User: The target is an HMA domain-containing protein from Burkholderiaceae.

Target sequence: MEFQIPDMSCGGCANAITRAVTGLDPEAKLDVDVAVKIVKVASTLPPERVIEVIEAAGFHPSLKR

Starting nanobody, numbered sequentially: QVQLVESGGGLVQAGGSLRLSCAASGSISRGNIMGWYRQAPGKQRELVAAILGSGFSTYADSVKGRFTISRDNAKNTVYLQMNSLKPGDTAVYYCNLQELSKEDVREYWGQGTQVTVSS

Predicted complex (target, then binder):
């Protein structure tokens, strides 16, 4: 699953997003591209729960098709 | 700045139940994950269960159907109901809180509570 996160603008954002998602699913694999504002997530979590935890960190993710 | 105090551990026979509690004190930001980890002697610490402020919960496969995590947001307290306990559940159980922000994740640990399941 792939998310667009327009307000991902800092060096620490990649770590913050990764730790937020792995806090729910330690087996999750993430590829965070801060320059293009896209996060790819491999996890058994439903997409709405991944959105929820990234929102809890203060970001505004949207699911890409 | 945040202190976590666990309680509820002890000795129980296989098939029994225990309920763990963990109270968080201090200033906690809105976005957080509370959870329980465990570590048995000679093993790595593993996530047992985690819960969001919304109540959404995740579980390790080894405890699904037997353990239930819950939280009381007004008290900043997380609970772990452990049913159908097995000797393999014997470990030190640690409460964990992860404060989420755009810049980092601040992580807090309790001192641990021993759970011993006799066969």
């Amino acid at each position: 699953m792939e998310f667009q996160i327009p307000d991902m603008s800092c060096g620490g954002c990649a770590n913050a997003i990764t730790r937020a998602v792995t806090g729910l699913d330690p087996e999750a694999k993430l590829d965070v591209d801060v320059a293009v504002k896209i996060v790819k997530v491999a996890s058994t979590l439903p997409p709405e729960r991944v959105i929820e935890v990234i929102e809890a960190a203060g970001f505004h993710p949207s699911l890409k098709r | 700045q945040v202190q976590l105090v666990e309680s509820g551990g002890g000795l129980v026979q296989a098939g029994g139940s225990l309920r763990l509690s963990c109270a968080a004190s201090g200033s906690i930001s809105r976005g957080n994950i509370m959870g329980w980890y465990r570590q048995a002697p000679g093993k790595q610490r593993e996530l047992v269960a985690a819960i969001l402020g919304s109540g959404f919960s995740t579980y390790a496969d080894s405890v699904k159907g037997r353990f239930t995590i819950s939280r009381d947001n007004a008290k900043n307290t997380v609970y772990l109901q452990m049913n159908s306990l097995k000797p393999g559940d014997t470990a030190v159980y640690y409460c964990n809180l992860q404060e989420l922000s755009k810049e980092d994740v601040r992580e807090y640990w309790g001192q641990g509570t021993q759970v011993t399941v006799s066969s």

Expert: All structures here, and all verdicts on whether binding improves, weakens or holds, are computed rather than measured.

User: What does p.Leu52Pro do in the nanobody's CDR2?

Expert: It is expected to hurt badly. Leu52 rests against the target's Leu24, Glu52 and Val53, whereas the proline variant cannot be placed reliably. Proline may distort the loop.

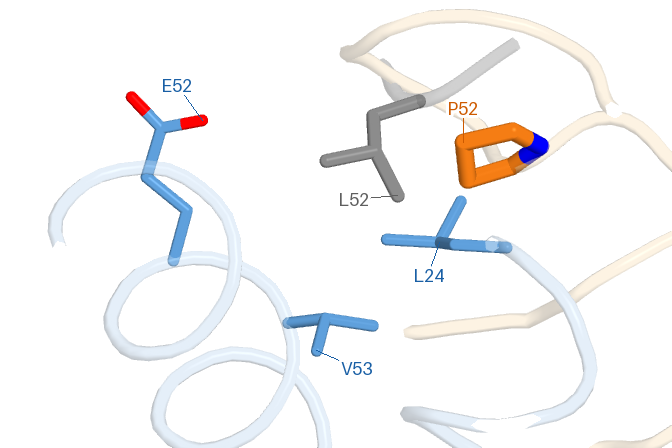
The p.Leu52Pro swap near Leu24, Glu52 and Val53, with old side chains gray, new ones orange and target residues blue. In every panel, a dashed line is a polar contact in that particular model; the discussion ignores those that don't recur across predictions.

User: And p.Ser54Asp/p.Phe56Leu, also in CDR2?

Expert: The pair is expected to hurt. Asp54 loses serine's hydrogen bond to target Glu52. Leu56 keeps target Arg49 but trades Leu45 for Leu24. Either swap could be responsible.

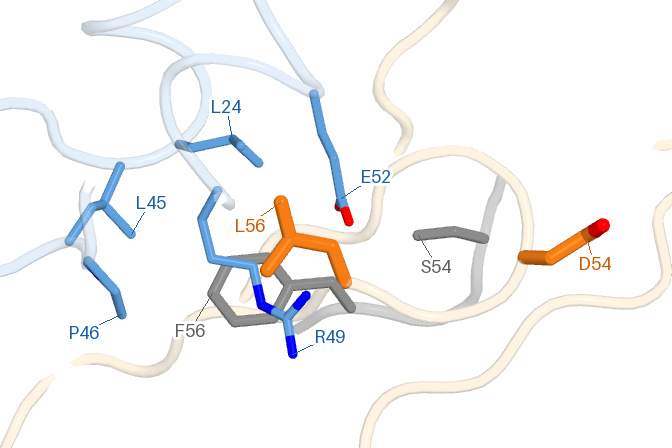
The p.Ser54Asp/p.Phe56Leu swaps near target Leu45, Arg49 and Glu52.

User: What about p.Ile33Phe/p.Ser54Asp?

Expert: Expect this to hurt considerably. In CDR1, Phe33 retains isoleucine's contacts with target Gly23, Leu24 and Val53. Asp54 forms a salt bridge with target Arg49 but sits near the similarly charged Glu52. Both aspartate variants lose serine's hydrogen bond, though neither isolates its cost.

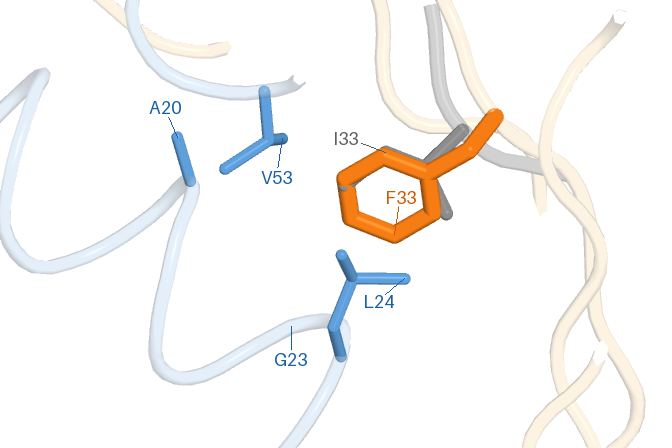
The p.Ile33Phe swap beside target Gly23, Leu24 and Val53.

User: How does p.Leu100Val/p.Ser101Asn fare in CDR3?

Expert: It is expected to hurt greatly. Leu100 covers target Ala20, Ala56 and Ala57; the shorter valine gives up Ala56 and meets Ala16 and Arg19, perhaps filling this hydrophobic patch less well. Asn101, like serine, only grazes the target.

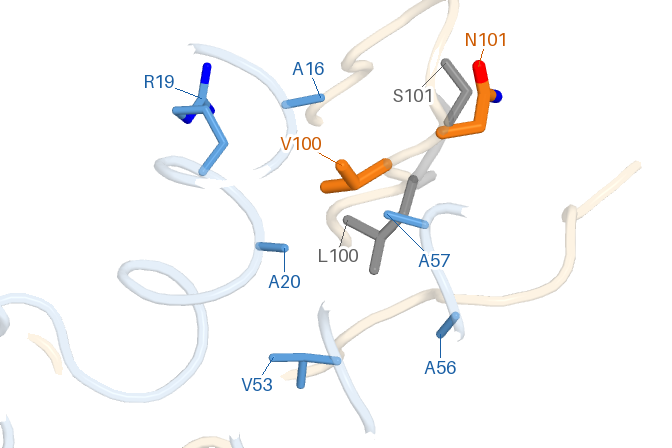
The p.Leu100Val/p.Ser101Asn swaps near target Ala20, Ala56 and Ala57.

User: And p.Ser54Asn?

Expert: This is expected to help, and it becomes the running best. Asparagine keeps the hydrogen bond to target Glu52, while binder Leu52 loses touch with target Leu24. The contacts don't explain the gain, though an amide may reach the carboxylate more comfortably.

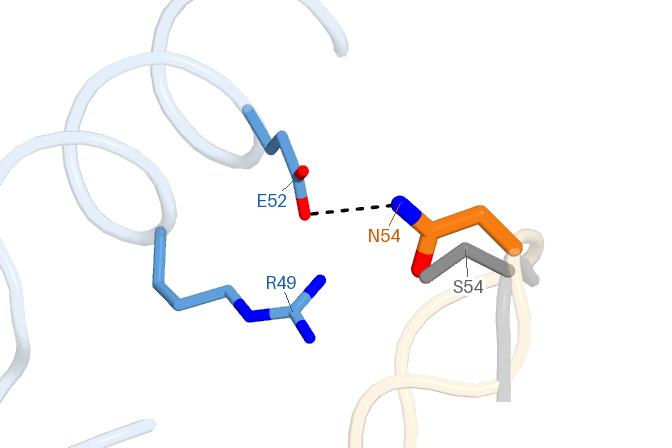
The p.Ser54Asn swap beside target Arg49 and Glu52.

User: What follows from p.Gly31Trp/p.Ser101Met?

Expert: The swaps are expected to hurt severely, leaving no dependable binding arrangement. Gly31 in CDR1 brushes target Ala56, and Ser101 skims Ala16, Ala57 and Phe59. Either position may lack room for bulk.

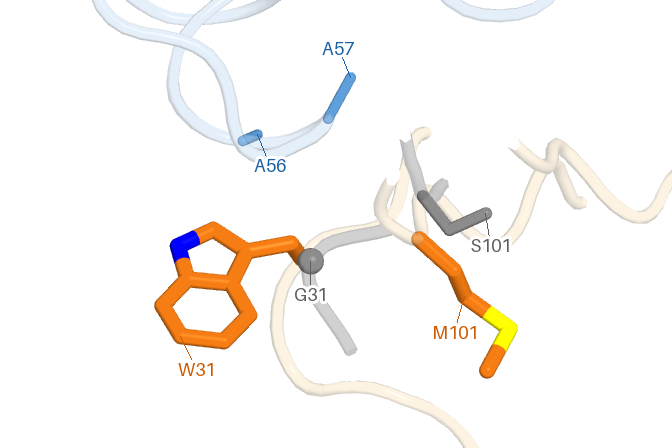
The p.Gly31Trp/p.Ser101Met swaps near target Ala56 and Ala57.

User: And p.Thr58Phe/p.Glu103Gln/p.Val105Tyr?

Expert: Together they are expected to hurt badly, and the complex becomes uncertain. In the running best, CDR2's Thr58 hydrogen-bonds to target Leu24's backbone, which phenylalanine's side chain cannot do. In CDR3, Val105 lies against target Arg19, while Glu103 is peripheral.

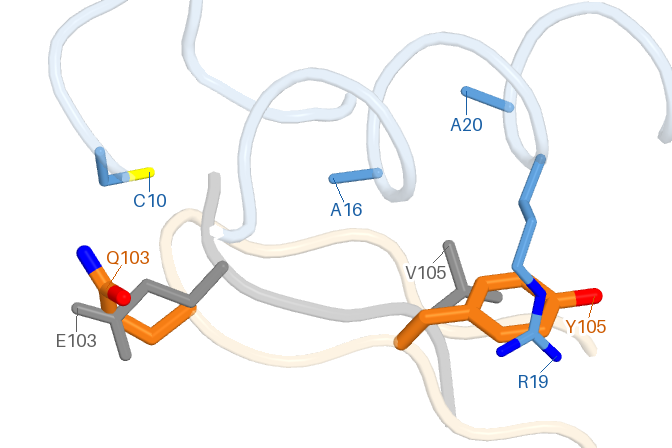
The p.Glu103Gln/p.Val105Tyr swaps overlaid on the earlier pose, near target Cys10, Ala16 and Arg19.

User: How about p.Ile33His/p.Phe56Lys/p.Lys102Asp?

Expert: This variant is expected to hurt greatly and finds no convincing fit. Two hydrophobic contact residues turn polar, and CDR3's Lys102, which pairs with target Asp7, reverses charge. Repulsion is plausible but cannot be singled out.

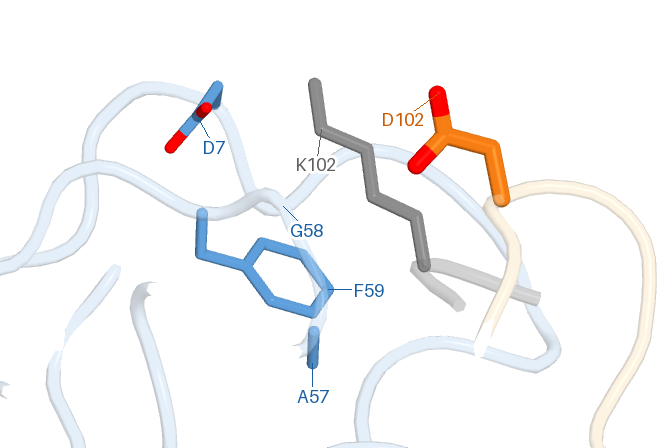
The p.Lys102Asp swap overlaid on the earlier pose, near target Asp7 and Phe59.

User: What of p.Gly31Asn/p.Leu100Met/p.Val105Pro?

Expert: It is expected to hurt substantially. Asn31 gains a hydrogen bond to target Ala56's backbone, and Met100 additionally reaches Val53. However, Pro105 loses valine's backbone hydrogen bond to target Arg19, and binder Glu107 loses its salt bridge there, which may outweigh the gains.

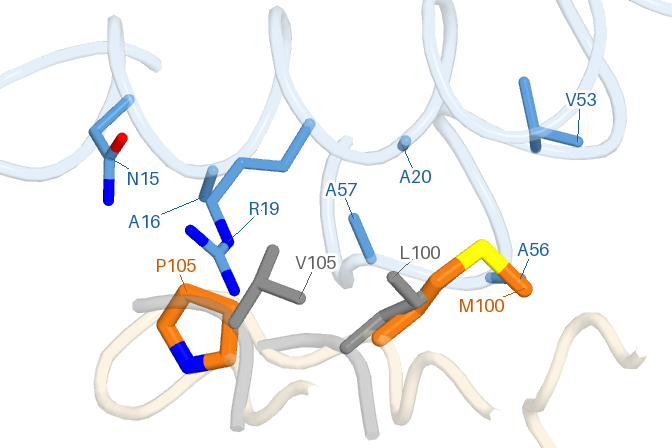
The p.Leu100Met/p.Val105Pro swaps near target Arg19, Ala20 and Val53.

User: And p.Gly53Ser/p.Phe56Tyr/p.Gln98Met?

Expert: These are expected to help, and all three join the running best. Tyr56 preserves the ring's contacts with target Leu24, Leu45 and Arg49. In CDR3, Met98 settles against target Arg19 and Gly23, which glutamine only grazed. Position 53 still makes no lasting contact. Better packing may contribute, but the credit cannot be divided.

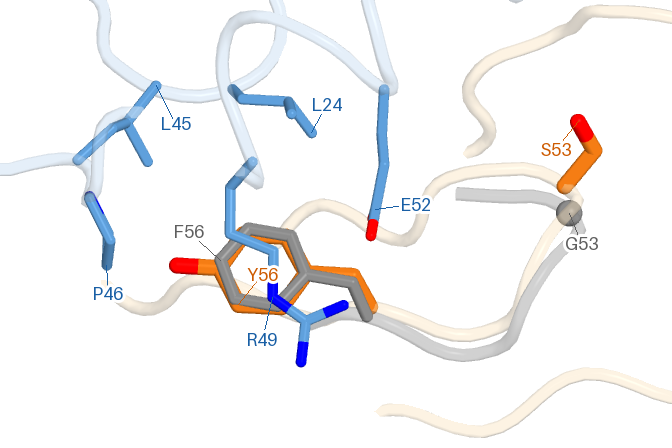
The p.Gly53Ser/p.Phe56Tyr swaps near target Leu24, Leu45 and Arg49.

User: What does p.Tyr56Asn do?

Expert: That single swap is expected to hurt badly. Asparagine keeps target Arg49 and hydrogen-bonds to Glu52, but abandons Leu24 and Leu45. A polar bond apparently cannot replace a ring covering those leucines.

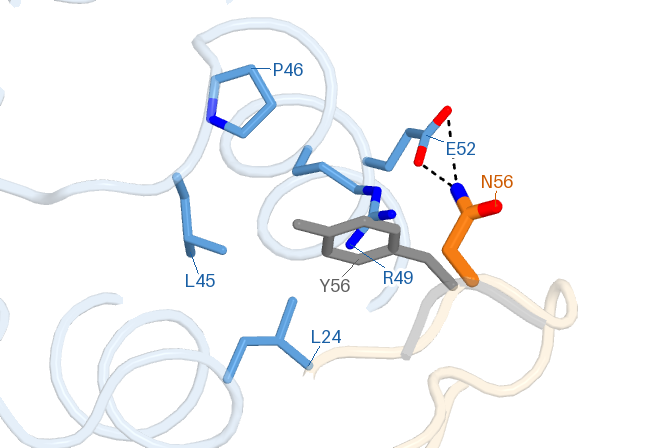
The p.Tyr56Asn swap near target Leu24, Leu45, Arg49 and Glu52.

User: And p.Leu100Met/p.Glu107Leu?

Expert: Expect it to hurt. Met100 again adds target Val53, but uncharged Leu107 forfeits the salt bridge to target Arg19, and binder Val105 loses its hydrogen bond there. Both Met100 variants weaken the hold on Arg19, so methionine's own effect is unclear.

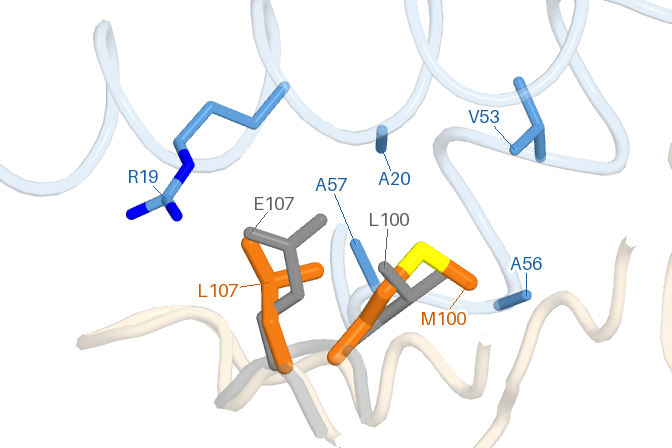
The p.Leu100Met/p.Glu107Leu swaps near target Arg19, Val53 and Ala57.

User: What about p.Asn54Phe/p.Lys102Ile/p.Glu107Trp?

Expert: They are expected to hurt severely, with no trustworthy pose emerging. Hydrophobic side chains replace the polar partners of target Glu52, Asp7 and Arg19, probably leaving those charges unsatisfied.

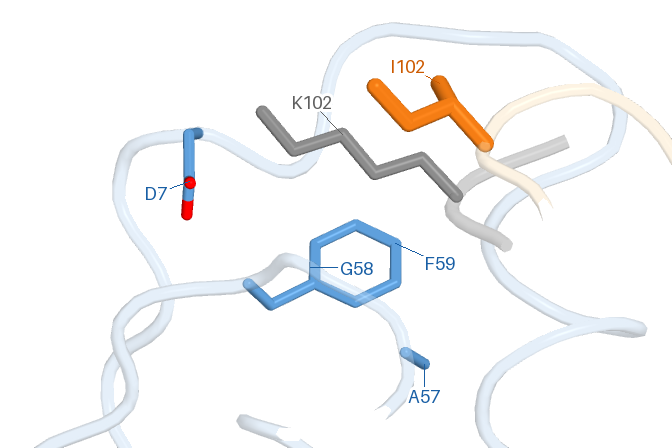
The p.Lys102Ile swap overlaid on the earlier pose, near target Asp7 and Phe59.

User: And p.Ser101Gly?

Expert: It is expected to make little difference, so the running best keeps serine. Glycine skims the same target residues, Ala16, Ala57 and Phe59. Other contacts shift, and even losing binder Val105's hydrogen bond to target Arg19 appears tolerable here.

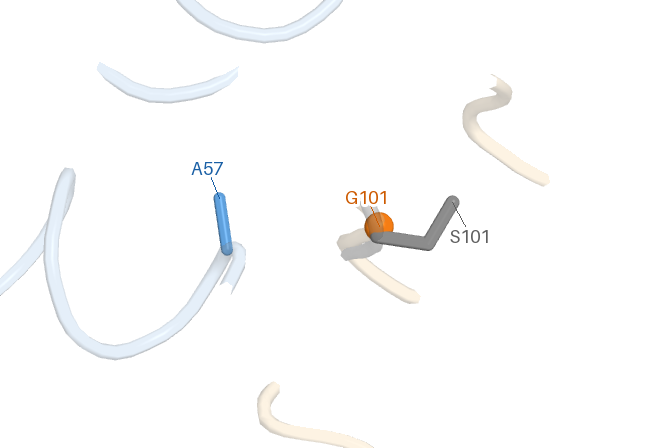
The p.Ser101Gly swap beside target Ala57.

User: How does p.Ile28Val/p.Glu99Asn fare?

Expert: The pair is expected to help and enters the running best. Neither position, in CDR1 and CDR3 respectively, steadily touches the target before or after. Binder Val105 gains target Ala16 while other contacts lapse, leaving the improvement unexplained.

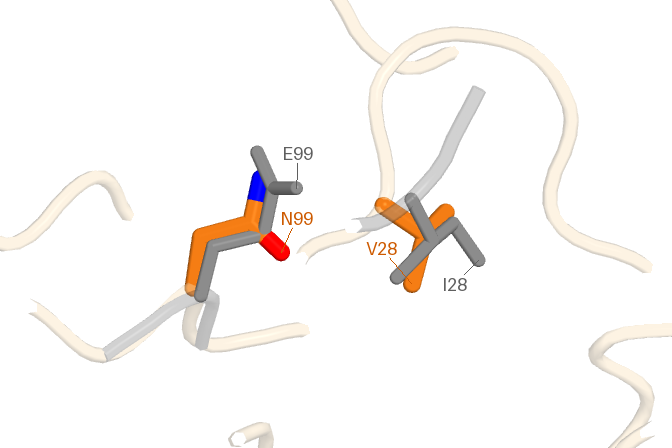
The p.Ile28Val/p.Glu99Asn swaps, with no target residue close enough to draw.

User: And p.Leu52Tyr/p.Ser101Ile?

Expert: This is expected to hurt greatly, and the binder's placement becomes unreliable. Tyrosine may crowd target Glu52 and Val53, where leucine fits, or isoleucine may be too large for serine's spot beside Ala16 and Ala57.

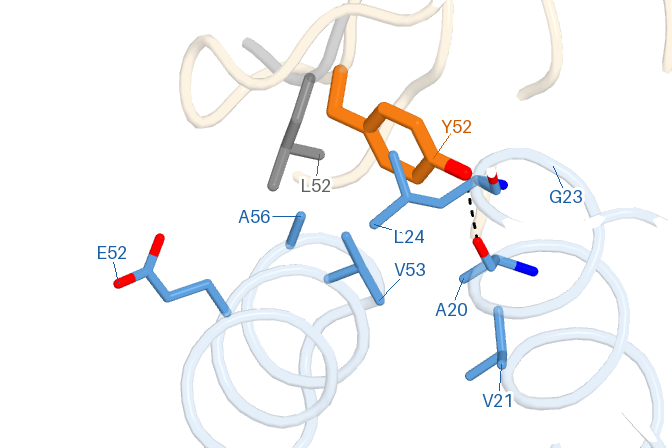
The p.Leu52Tyr swap near target Leu24, Glu52 and Val53.

User: What does p.Asn54Tyr do?

Expert: It is expected to hurt. The ring leans on target Ala56 but gives up the hydrogen bond to Glu52, suggesting that this position suits a compact hydrogen-bond donor.

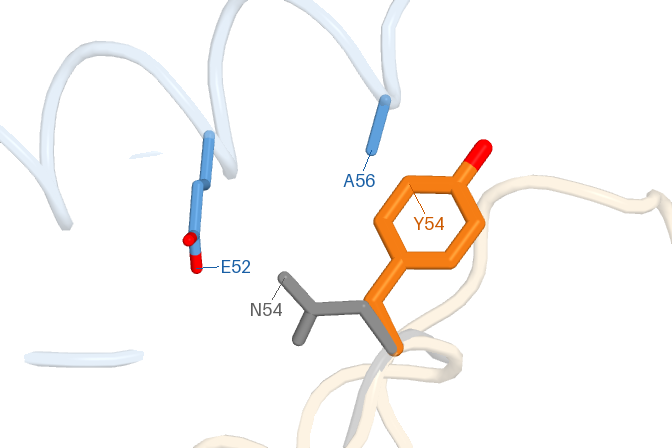
The p.Asn54Tyr swap near target Glu52 and Ala56.

User: And p.Leu52Met/p.Asn54Ser/p.Leu100Pro?

Expert: The combination is expected to hurt considerably. Met52 adds target Leu24, and Ser54 hydrogen-bonds to Arg49 and Glu52, though serine fared worse than asparagine earlier. Pro100 loses target Ala20 and may also bend CDR3 unfavorably.

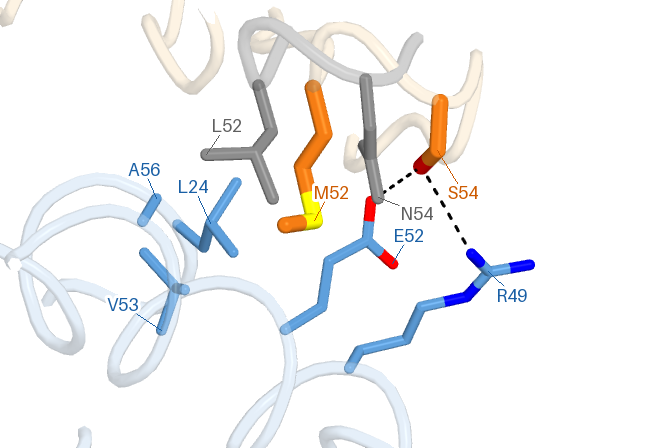
The p.Leu52Met/p.Asn54Ser swaps near target Leu24, Arg49, Glu52 and Val53.

User: Which design is best overall?

Expert: It carries p.Ile28Val/p.Gly53Ser/p.Ser54Asn/p.Phe56Tyr/p.Gln98Met/p.Glu99Asn and is predicted to bind far better than the start, with a confidently modelled interface.

Its sequence: QVQLVESGGGLVQAGGSLRLSCAASGSVSRGNIMGWYRQAPGKQRELVAAILSNGYSTYADSVKGRFTISRDNAKNTVYLQMNSLKPGDTAVYYCNLMNLSKEDVREYWGQGTQVTVSS

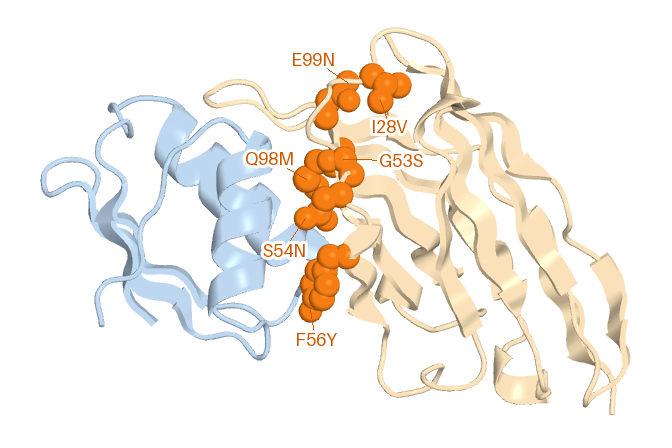
The whole final complex, with the target pale blue, the binder pale orange and changed side chains as orange spheres.

User: What does this target want from a binder?

Expert: The predictions favor hydrophobic coverage of its helices: binder Ile33 on target Gly23 and Leu24, Leu52 on Glu52 and Val53, and Leu100 on Ala20, Ala56 and Ala57. They also favor an aromatic ring at binder position 56, spanning target Leu24, Leu45 and Arg49.

Around these sit matched polar partners: binder Asn54 for target Glu52, Thr58 for Leu24's backbone, Lys102 for Asp7, and Glu107 for Arg19, which binder Met98 and Val105 also contact.

The clearest things to avoid are proline at binder position 52, a bulky ring at 54 and a small polar residue at 56. Evidence from combined swaps also discourages aspartate at 54, bulk at 31 or 101, shortening Leu100, and removing the charges at 102 and 107.